Client: The target is the bacterial ribonuclease VapC, with this sequence: MENRRILIDTSILIDYYRKKDKEKTLLYKLIQNYKLSISTITEFEYIVGFQNKDLDFGYSFLKFVEILDFDSNCVRVSRRIYNDLKKENKLIELPDIFIAATALSNNLKLATFNIQHFERIKELNLIKSL

The starting minibinder is: MSEAERAERIAKAAQKILNPALKAEKNDEEVKEVVKETLREIKDDLSDMSSIDSSTGLQIFLSLMQIIEDDNIDPEIVELAESIIEDLQKLVRR

In silico complex, binder last:
Amino acid sequence: MENRRILIDTSILIDYYRKKDKEKTLLYKLIQNYKLSISTITEFEYIVGFQNKDLDFGYSFLKFVEILDFDSNCVRVSRRIYNDLKKENKLIELPDIFIAATALSNNLKLATFNIQHFERIKELNLIKSL
Amino acid sequence: MSEAERAERIAKAAQKILNPALKAEKNDEEVKEVVKETLREIKDDLSDMSSIDSSTGLQIFLSLMQIIEDDNIDPEIVELAESIIEDLQKLVRR
Repeated sequence: MENRRILIDTSILIDYYRKKDKEKTLLYKLIQNYKLSISTITEFEYIVGFQNKDLDFGYSFLKFVEILDFDSNCVRVSRRIYNDLKKENKLIELPDIFIAATALSNNLKLATFNIQHFERIKELNLIKSL
Repeated sequence: MSEAERAERIAKAAQKILNPALKAEKNDEEVKEVVKETLREIKDDLSDMSSIDSSTGLQIFLSLMQIIEDDNIDPEIVELAESIIEDLQKLVRR
């Protein structure tokens, strides 16, 4: 059975890693109903964030998620988001713009705890809880 | 049974043994043996499969990693869980 796809960002992964009760995390709930994907921006943040200790979980996890390239369409979408936010004096960090562009380019919902930044992008469909 | 149904059964089995595996006292050999038995069944089931979808694979992976990351788990249970994860990674279909 094909699952609906969803994009997650680093905040979802950090929450899972830090919580003792893994079954109560949003990540664990999302995997019940969605095929998970991440942007290459999130891939980079994830790899850097594990610091060089034994990373069996880190690299093994990546084998189970779809990694979505940041292609030319993502660039065009990023430019539109950037310009819209700049015109309204509501700019957010470029990595968040790129993550949002990845979600929009692939017609995906974005699961994140970073609501303050992403809600400024009105066309973006956000998931903050289930 | 289809491979998709088999994969879902494996994911449920891994989830069901999670609390017993994490909560078993060092001297609770009956609970530990049930957990080991279930893991061996999971490994046998995987050996007959050609692929597993990434969503179901991730569910299995996350359940087993909780066991592996707990410092207080019977080493044989950890070894079985690690062996299953190795097989699972070869089967995952993105």

Consultant: All structures and binding effects here are computed estimates, which only experiments could confirm.

Client: What does E8R/R94Q do in the binder?

Consultant: It is predicted to strengthen binding, and both changes enter the parent sequence. At the binder's tail, Arg94 only grazes the target, whereas Gln94 hydrogen bonds to the backbone of target Lys63 and Glu66, and through its own backbone to target Lys35. Binder Gln89 loses its hydrogen bond to target Lys63. Position 8 in helix 1 makes no lasting contact either way. A neutral tail may suit these lysines better than arginine does, though neither change is tested alone.

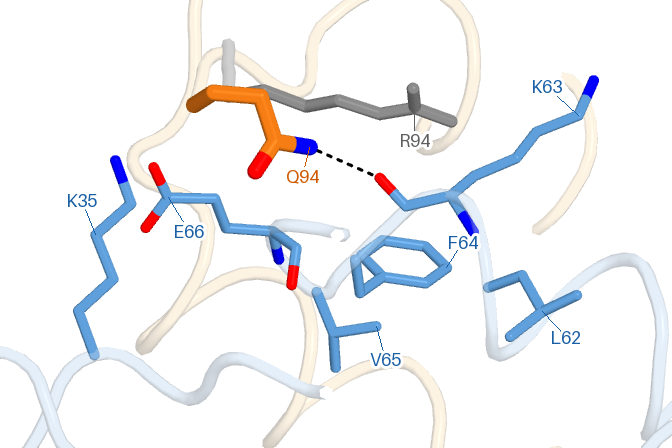
R94Q beside target Lys35, Lys63 and Glu66, with the old side chain gray, the new one orange and target residues blue. Throughout, dashed lines are the polar contacts of just the one model drawn; some don't hold up in repeat predictions, and the text doesn't count them.

Client: And Q59Y/F61Y/Q66R/L88E?

Consultant: Predicted binding is essentially unchanged, so the parent sequence stays. In helix 3, Tyr59 trades a hydrogen bond to the backbone of target Ile31 for one to target Tyr28. Binder Tyr61 keeps its packing and adds hydrogen bonds to the target backbone, while Arg66 forms a salt bridge with target Glu23. In helix 4, Glu88 still lies against target Phe64, but binder Met65 leaves target Phe57. The cost of stripping water from polar groups may offset the new bonds.

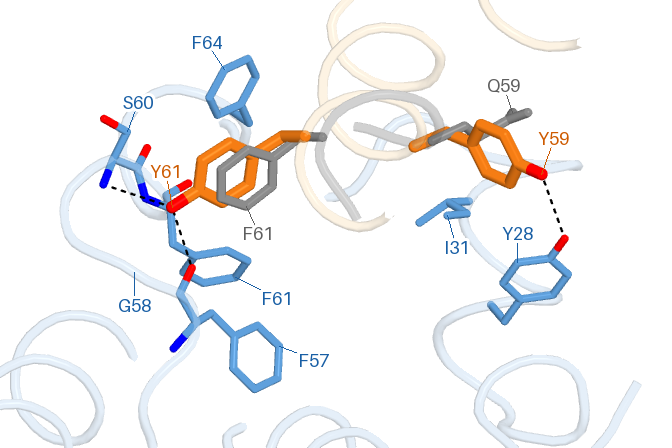
F61Y and Q59Y with target Tyr28, Ile31, Phe57, Ser60, Phe61 and Phe64.

Client: What about S55A alone?

Consultant: Predicted binding is about the same, and the change is not kept. Ser55 in helix 3 hydrogen bonds to the backbone of target Tyr34. Alanine lacks the hydroxyl and rests against target Lys35 instead, apparently an even trade.

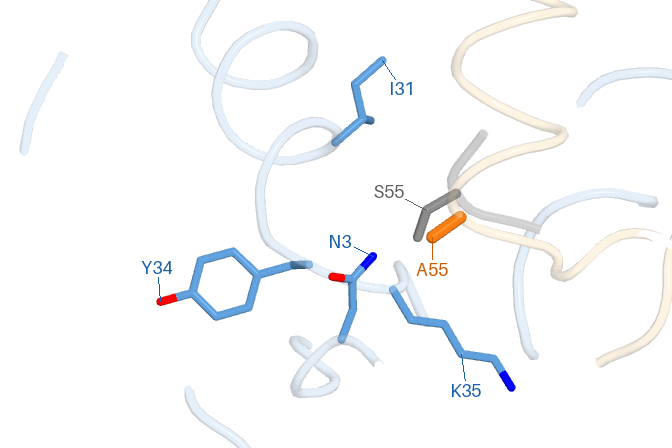
S55A with target Asn3, Ile31, Tyr34 and Lys35.

Client: How does L58F/L62V/Q66P/E69L fare?

Consultant: This candidate is computed to be strongly unfavorable and is dropped. In the parent sequence, Leu58 nestles among target Ile31, Leu36, Phe61 and Phe64, and Leu62 meets target Tyr16 and Phe57. Binder Gln66 touches target Lys22, and Glu69 skims target Phe57. The candidate cannot be placed reliably, so its contacts are unknown. Proline may disrupt helix 3, which carries all these changes, or the reshaped hydrophobic side chains may fit poorly.

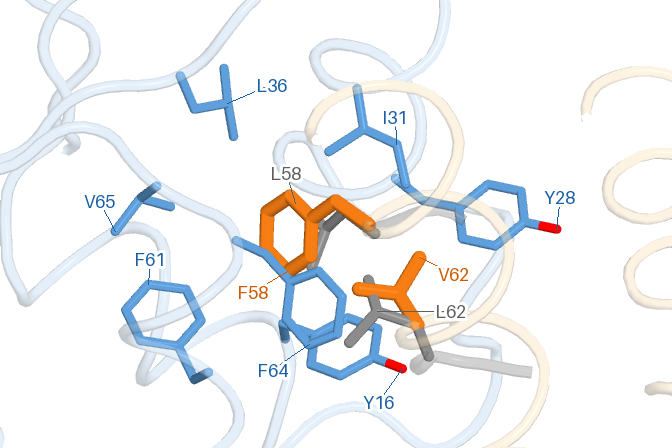
L58F and L62V with target Tyr16, Tyr28, Ile31, Leu36, Phe61 and Phe64.

Client: What happens with just L62A?

Consultant: Predicted binding is greatly reduced, so the binder keeps Leu62. Its packing against target Tyr16 and Phe57 gives way to an alanine contact with target Tyr28. Target Glu23 also loses a hydrogen bond from binder Gln15 and gains contact with binder Leu18. A methyl group is probably too small to cover this aromatic surface.

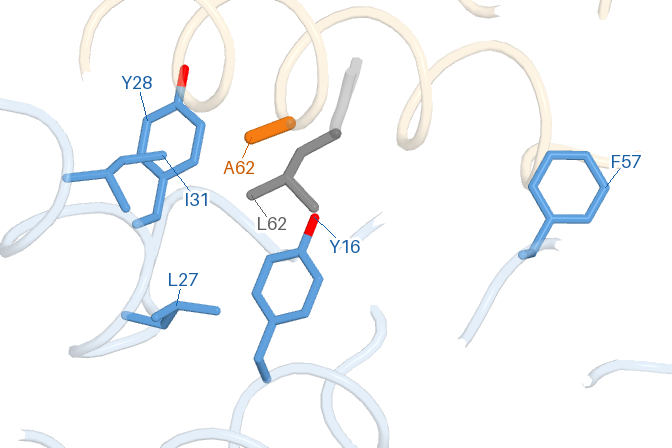
L62A with target Tyr16, Leu27, Tyr28, Ile31 and Phe57.

Client: And Q89K?

Consultant: Predicted binding is improved, and Lys89 joins the parent sequence. Like glutamine at this helix 4 position, it hydrogen bonds to target Ser60 and lies against target Lys63 and Phe64, but it also packs against Ser60. Its flexible carbon chain plausibly follows the surface more closely while the amine preserves the bond.

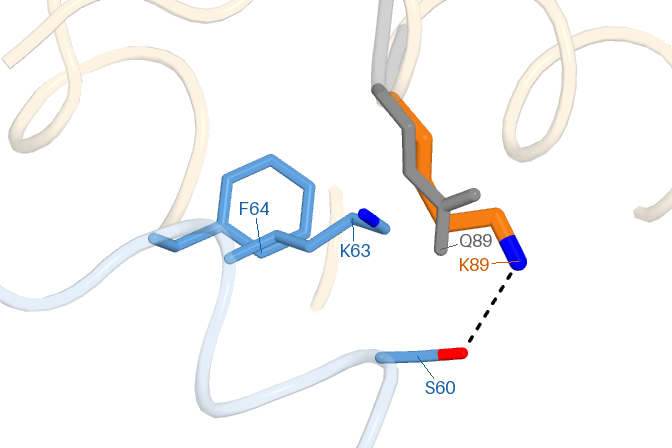
Q89K with target Ser60, Lys63 and Phe64.

Client: What comes of R9E/E29P?

Consultant: Predicted binding is effectively unchanged, and neither is retained. These positions, in helices 1 and 2, have no persistent target contact before or after. Binder Gln15 loses hydrogen bonds to target Glu23 and Tyr28, which suggests those bonds contribute little.

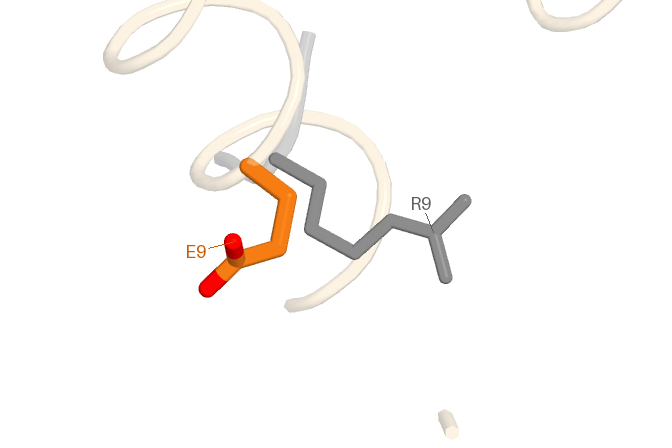
R9E, with no target residue near enough to draw.

Client: How about K89R?

Consultant: It is predicted to weaken binding, so Lys89 stays. Arginine merely brushes target Ser60, giving up lysine's hydrogen bond there and its packing against target Ser60, Lys63 and Phe64. Positive charge alone is evidently not enough, and the broad guanidinium group may fit less well than a compact amine.

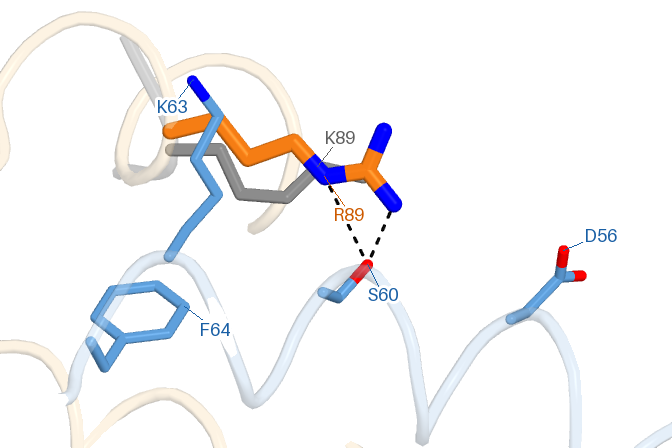
K89R with target Asp56, Ser60, Lys63 and Phe64.

Client: What is the effect of S51G/Q66L?

Consultant: The pair is computed to be unfavorable and is set aside. Binder loop position 51 has no stable contact either way, and Leu66 touches target Lys22 as glutamine does. Elsewhere, binder Gln15 loses its hydrogen bond to target Glu23, and binder Val92 leaves target Lys63. Glycine might loosen the loop, but the contacts do not show which change is responsible.

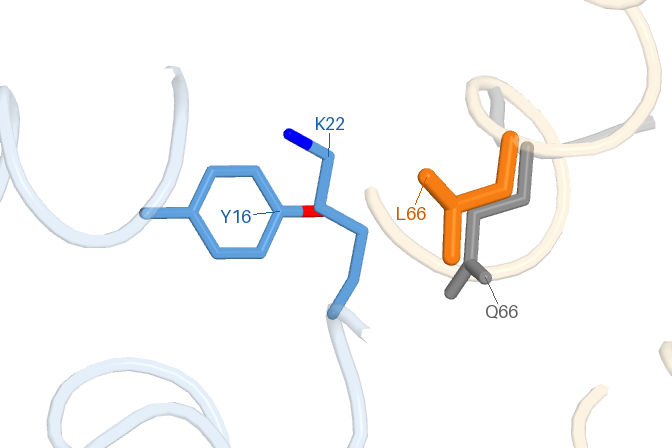
Q66L with target Tyr16 and Lys22.

Client: And S54Y/L58N/V92I/Q94D?

Consultant: Predicted binding is sharply reduced, and the parent sequence stands. There, Ser54 and Val92 both touch target Phe64, Leu58 fills the hydrophobic patch, and Gln94 bonds to the backbone of target Lys63, Val65 and Glu66. No dependable bound arrangement emerges for the candidate. Polar asparagine in a nonpolar site is a plausible cause, although the other changes may contribute.

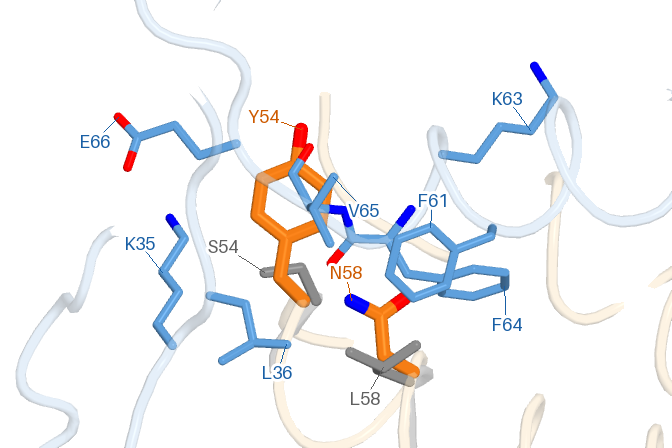
L58N and S54Y, laid onto the earlier design's pose, with target Lys35, Leu36, Phe61 and Phe64.

Client: What does L58E/L62V give?

Consultant: It is predicted to weaken binding greatly and is discarded. Binder Leu58 normally contacts target Ile31, Leu36, Phe61 and Phe64, with binder Leu62 against target Tyr16, but the candidate's placement is too uncertain to assign contacts. Burying glutamate's charge would probably be costly, and the shorter valine may not reach as far as leucine.

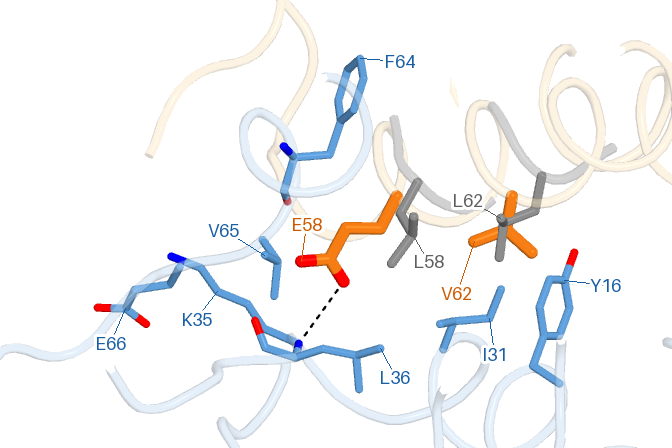
L58E and L62V with target Tyr16, Ile31, Leu36 and Phe64.

Client: How does S83K compare?

Consultant: It is computed to be roughly neutral and is not adopted. Neither serine nor lysine at this helix 4 position steadily engages the target, so the added charge has no evident partner there.

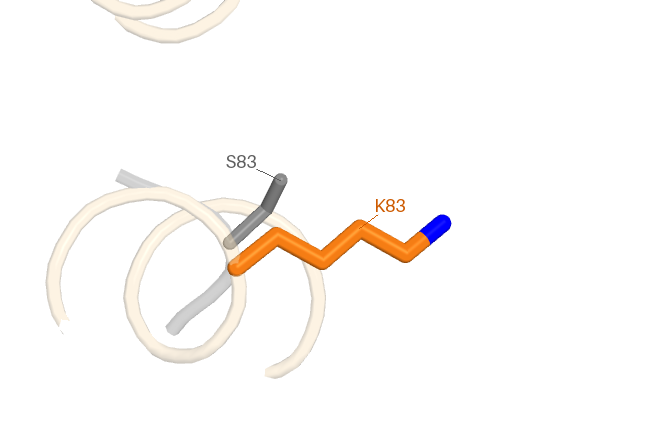
S83K, with no target residue within drawing distance.

Client: What about N19S/S55A/S63A/Q66L?

Consultant: This candidate is computed to be favorable and becomes the parent sequence. Where Gln66 touches only target Lys22, Leu66 also reaches target Glu23 and Tyr28. Binder position 63, previously out of contact, grazes that tyrosine as alanine. Ala55 again swaps the bond to target Tyr34 for packing against target Lys35, and position 19 in helix 1 remains uninvolved. Meanwhile, binder Leu62 shifts from target Tyr16 to Tyr28, and binder Gln15 bonds to target Gln32 instead of Glu23 and Tyr28.

Nonpolar packing around target Tyr28 may explain the gain. Yet S55A is neutral alone and Q66L is unfavorable alongside S51G, so no single change can take the credit.

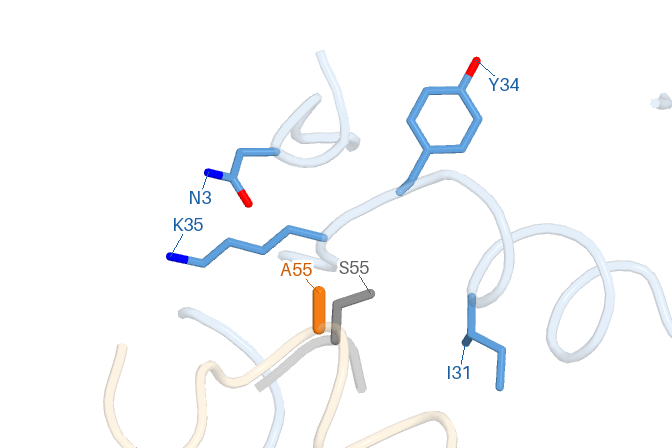
S55A beside target Asn3, Ile31, Tyr34 and Lys35.

Client: And K90E/L91I?

Consultant: Predicted binding stays about level, so neither is carried forward. Although they directly follow Lys89 in helix 4, neither position holds a target contact before or after, which may be why even a charge reversal is tolerated.

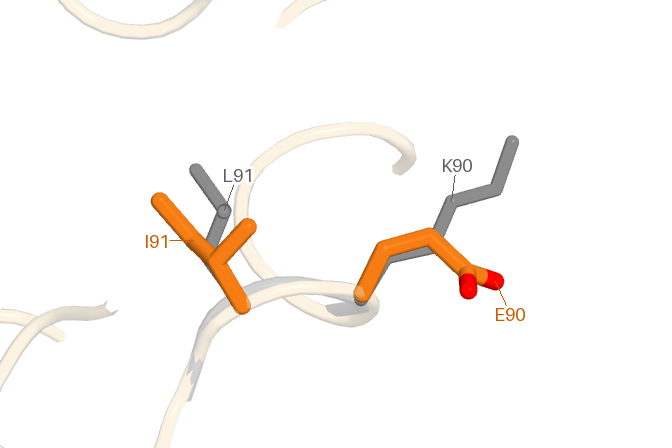
K90E and L91I, with no target residue close enough to show.

Client: What happens with A55S/K89F?

Consultant: Predicted binding is reduced, and the parent sequence is kept. Binder Ser55 retains contact with target Lys35 and adds a hydrogen bond to target Asn3. Phe89 still covers target Ser60, Lys63 and Phe64, but its ring cannot make lysine's hydrogen bond to Ser60. Binder Gln94 also loses its packing against target Glu66. Since serine and alanine at 55 look interchangeable in an earlier candidate, the lost bond at 89 is the likelier cause, though it is not isolated.

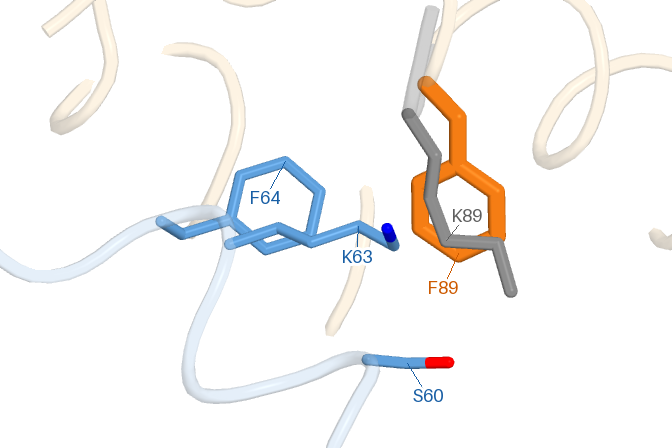
K89F with target Ser60, Lys63 and Phe64.

Client: How does D45E fare?

Consultant: It leaves predicted binding practically unchanged, and Asp45 remains. The change preserves the charge and slightly lengthens a helix 2 side chain that has no regular target contact in either form.

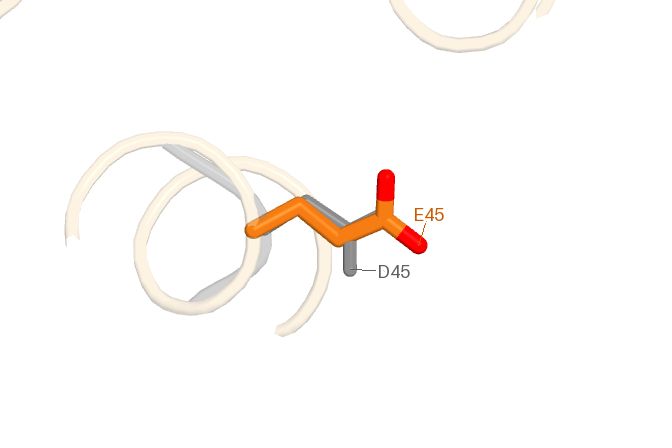
D45E, with no target residue near enough to appear.

Client: And G57L/L58K?

Consultant: The pair is computed to be highly unfavorable and is not kept. In helix 3 of the parent sequence, Gly57 lightly touches target Phe64, next to Leu58 in its hydrophobic site. The candidate has no trustworthy bound position. Lysine would bring charge into that site, and leucine at 57 might crowd target Phe64, but the effects cannot be separated.

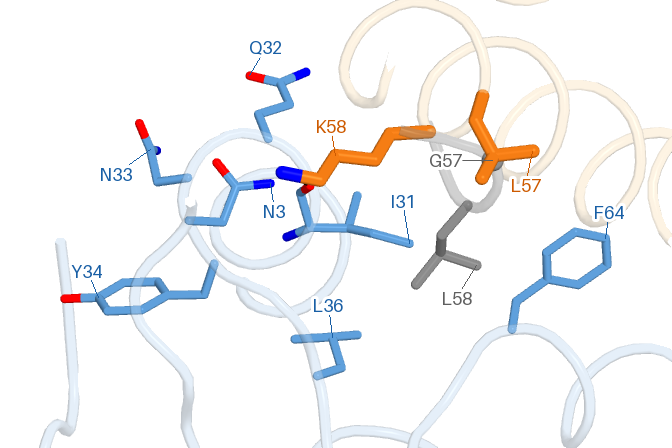
L58K and G57L with target Ile31, Tyr34, Leu36 and Phe64.

Client: What does P20E do?

Consultant: Predicted binding is much the same, so Pro20 stays. Neither residue at this helix 1 position keeps contact with the target. Nearby, binder Gln15 switches its hydrogen bond from target Gln32 to Tyr28, and binder Leu22 meets target Glu23, with no apparent net benefit.

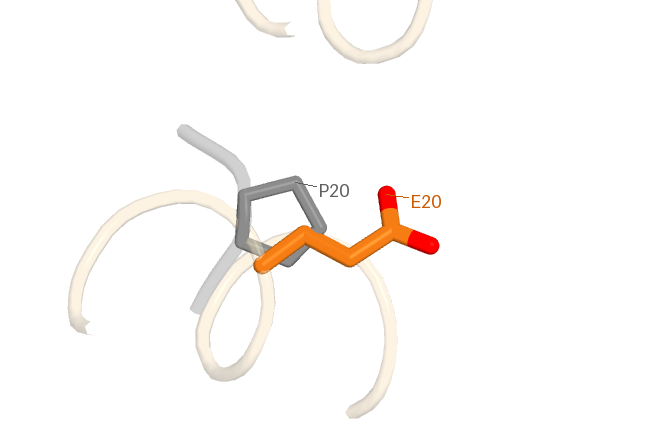
P20E, with no target residue in drawing range.

Client: How about L18F/S54N/F61A/K89M?

Consultant: It is predicted to weaken binding severely and is rejected. In the parent sequence, Leu18 touches target Glu23, Ser54 touches target Phe64, and Lys89 bonds to target Ser60. The binder's Phe61 lies against target Phe57, Ser60, Phe61 and Phe64. The candidate's contacts cannot be modelled with confidence. Losing the aromatic ring probably removes substantial packing, and methionine lacks lysine's amine, but any of the changes could contribute.

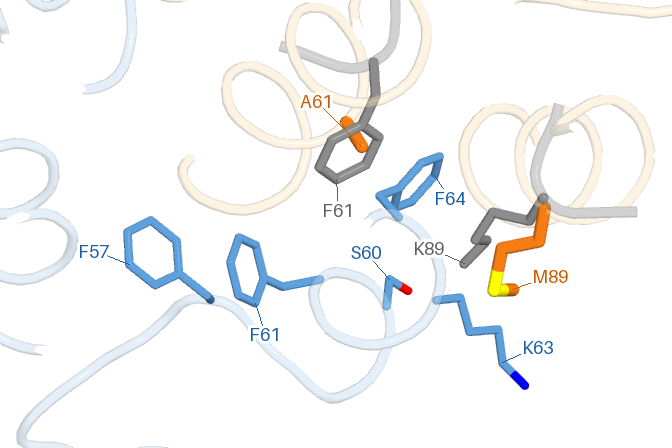
K89M and F61A with target Phe57, Ser60, Phe61, Lys63 and Phe64.

Client: Which design comes out best overall?

Consultant: The one carrying E8R/N19S/S55A/S63A/Q66L/Q89K/R94Q. Its predicted binding is greatly improved over the start, and its interface is modelled with confidence.

Its sequence is: MSEAERARRIAKAAQKILSPALKAEKNDEEVKEVVKETLREIKDDLSDMSSIDSATGLQIFLALMLIIEDDNIDPEIVELAESIIEDLKKLVRQ

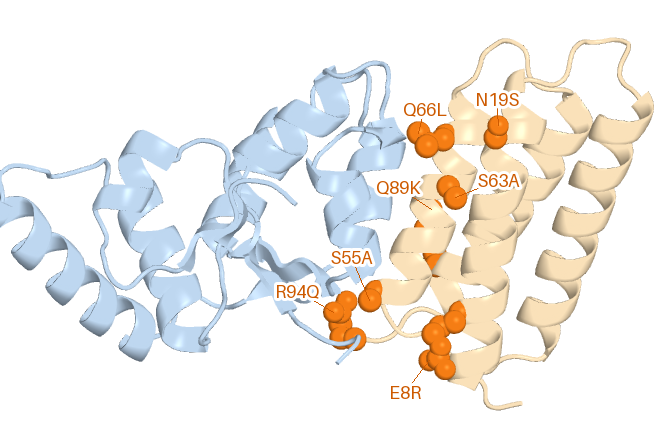
The whole final complex, with the target pale blue, the binder pale orange and side chains that differ from the start as orange spheres.

Client: What does this target want from a binder?

Consultant: The predictions favor a hydrophobic face on helix 3. Binder Leu58 sits among target Ile31, Leu36, Phe61 and Phe64, binder Phe61 meets the target's phenylalanine cluster, and binder Leu62 covers target Tyr28, Ile31 and Phe57. The evidence for bulk at 62 is direct, while that for 58 and 61 comes from combined changes, with tyrosine apparently tolerated at 61. Binder Met65 and Leu66 extend this face, and Leu88 and Val92 add packing against target Phe64.

At the edges, the predictions favor lysine at binder position 89, where it both packs and hydrogen bonds to target Ser60, and probably glutamine at 94 to engage the target backbone. Either serine or alanine serves at 55. They argue against shrinking 62 to alanine and against arginine at 89. Less directly, they disfavor polar or charged residues at 58, losing the ring at 61, phenylalanine at 89 and proline within helix 3. Changes confined to positions away from the interface leave predicted binding about where it is.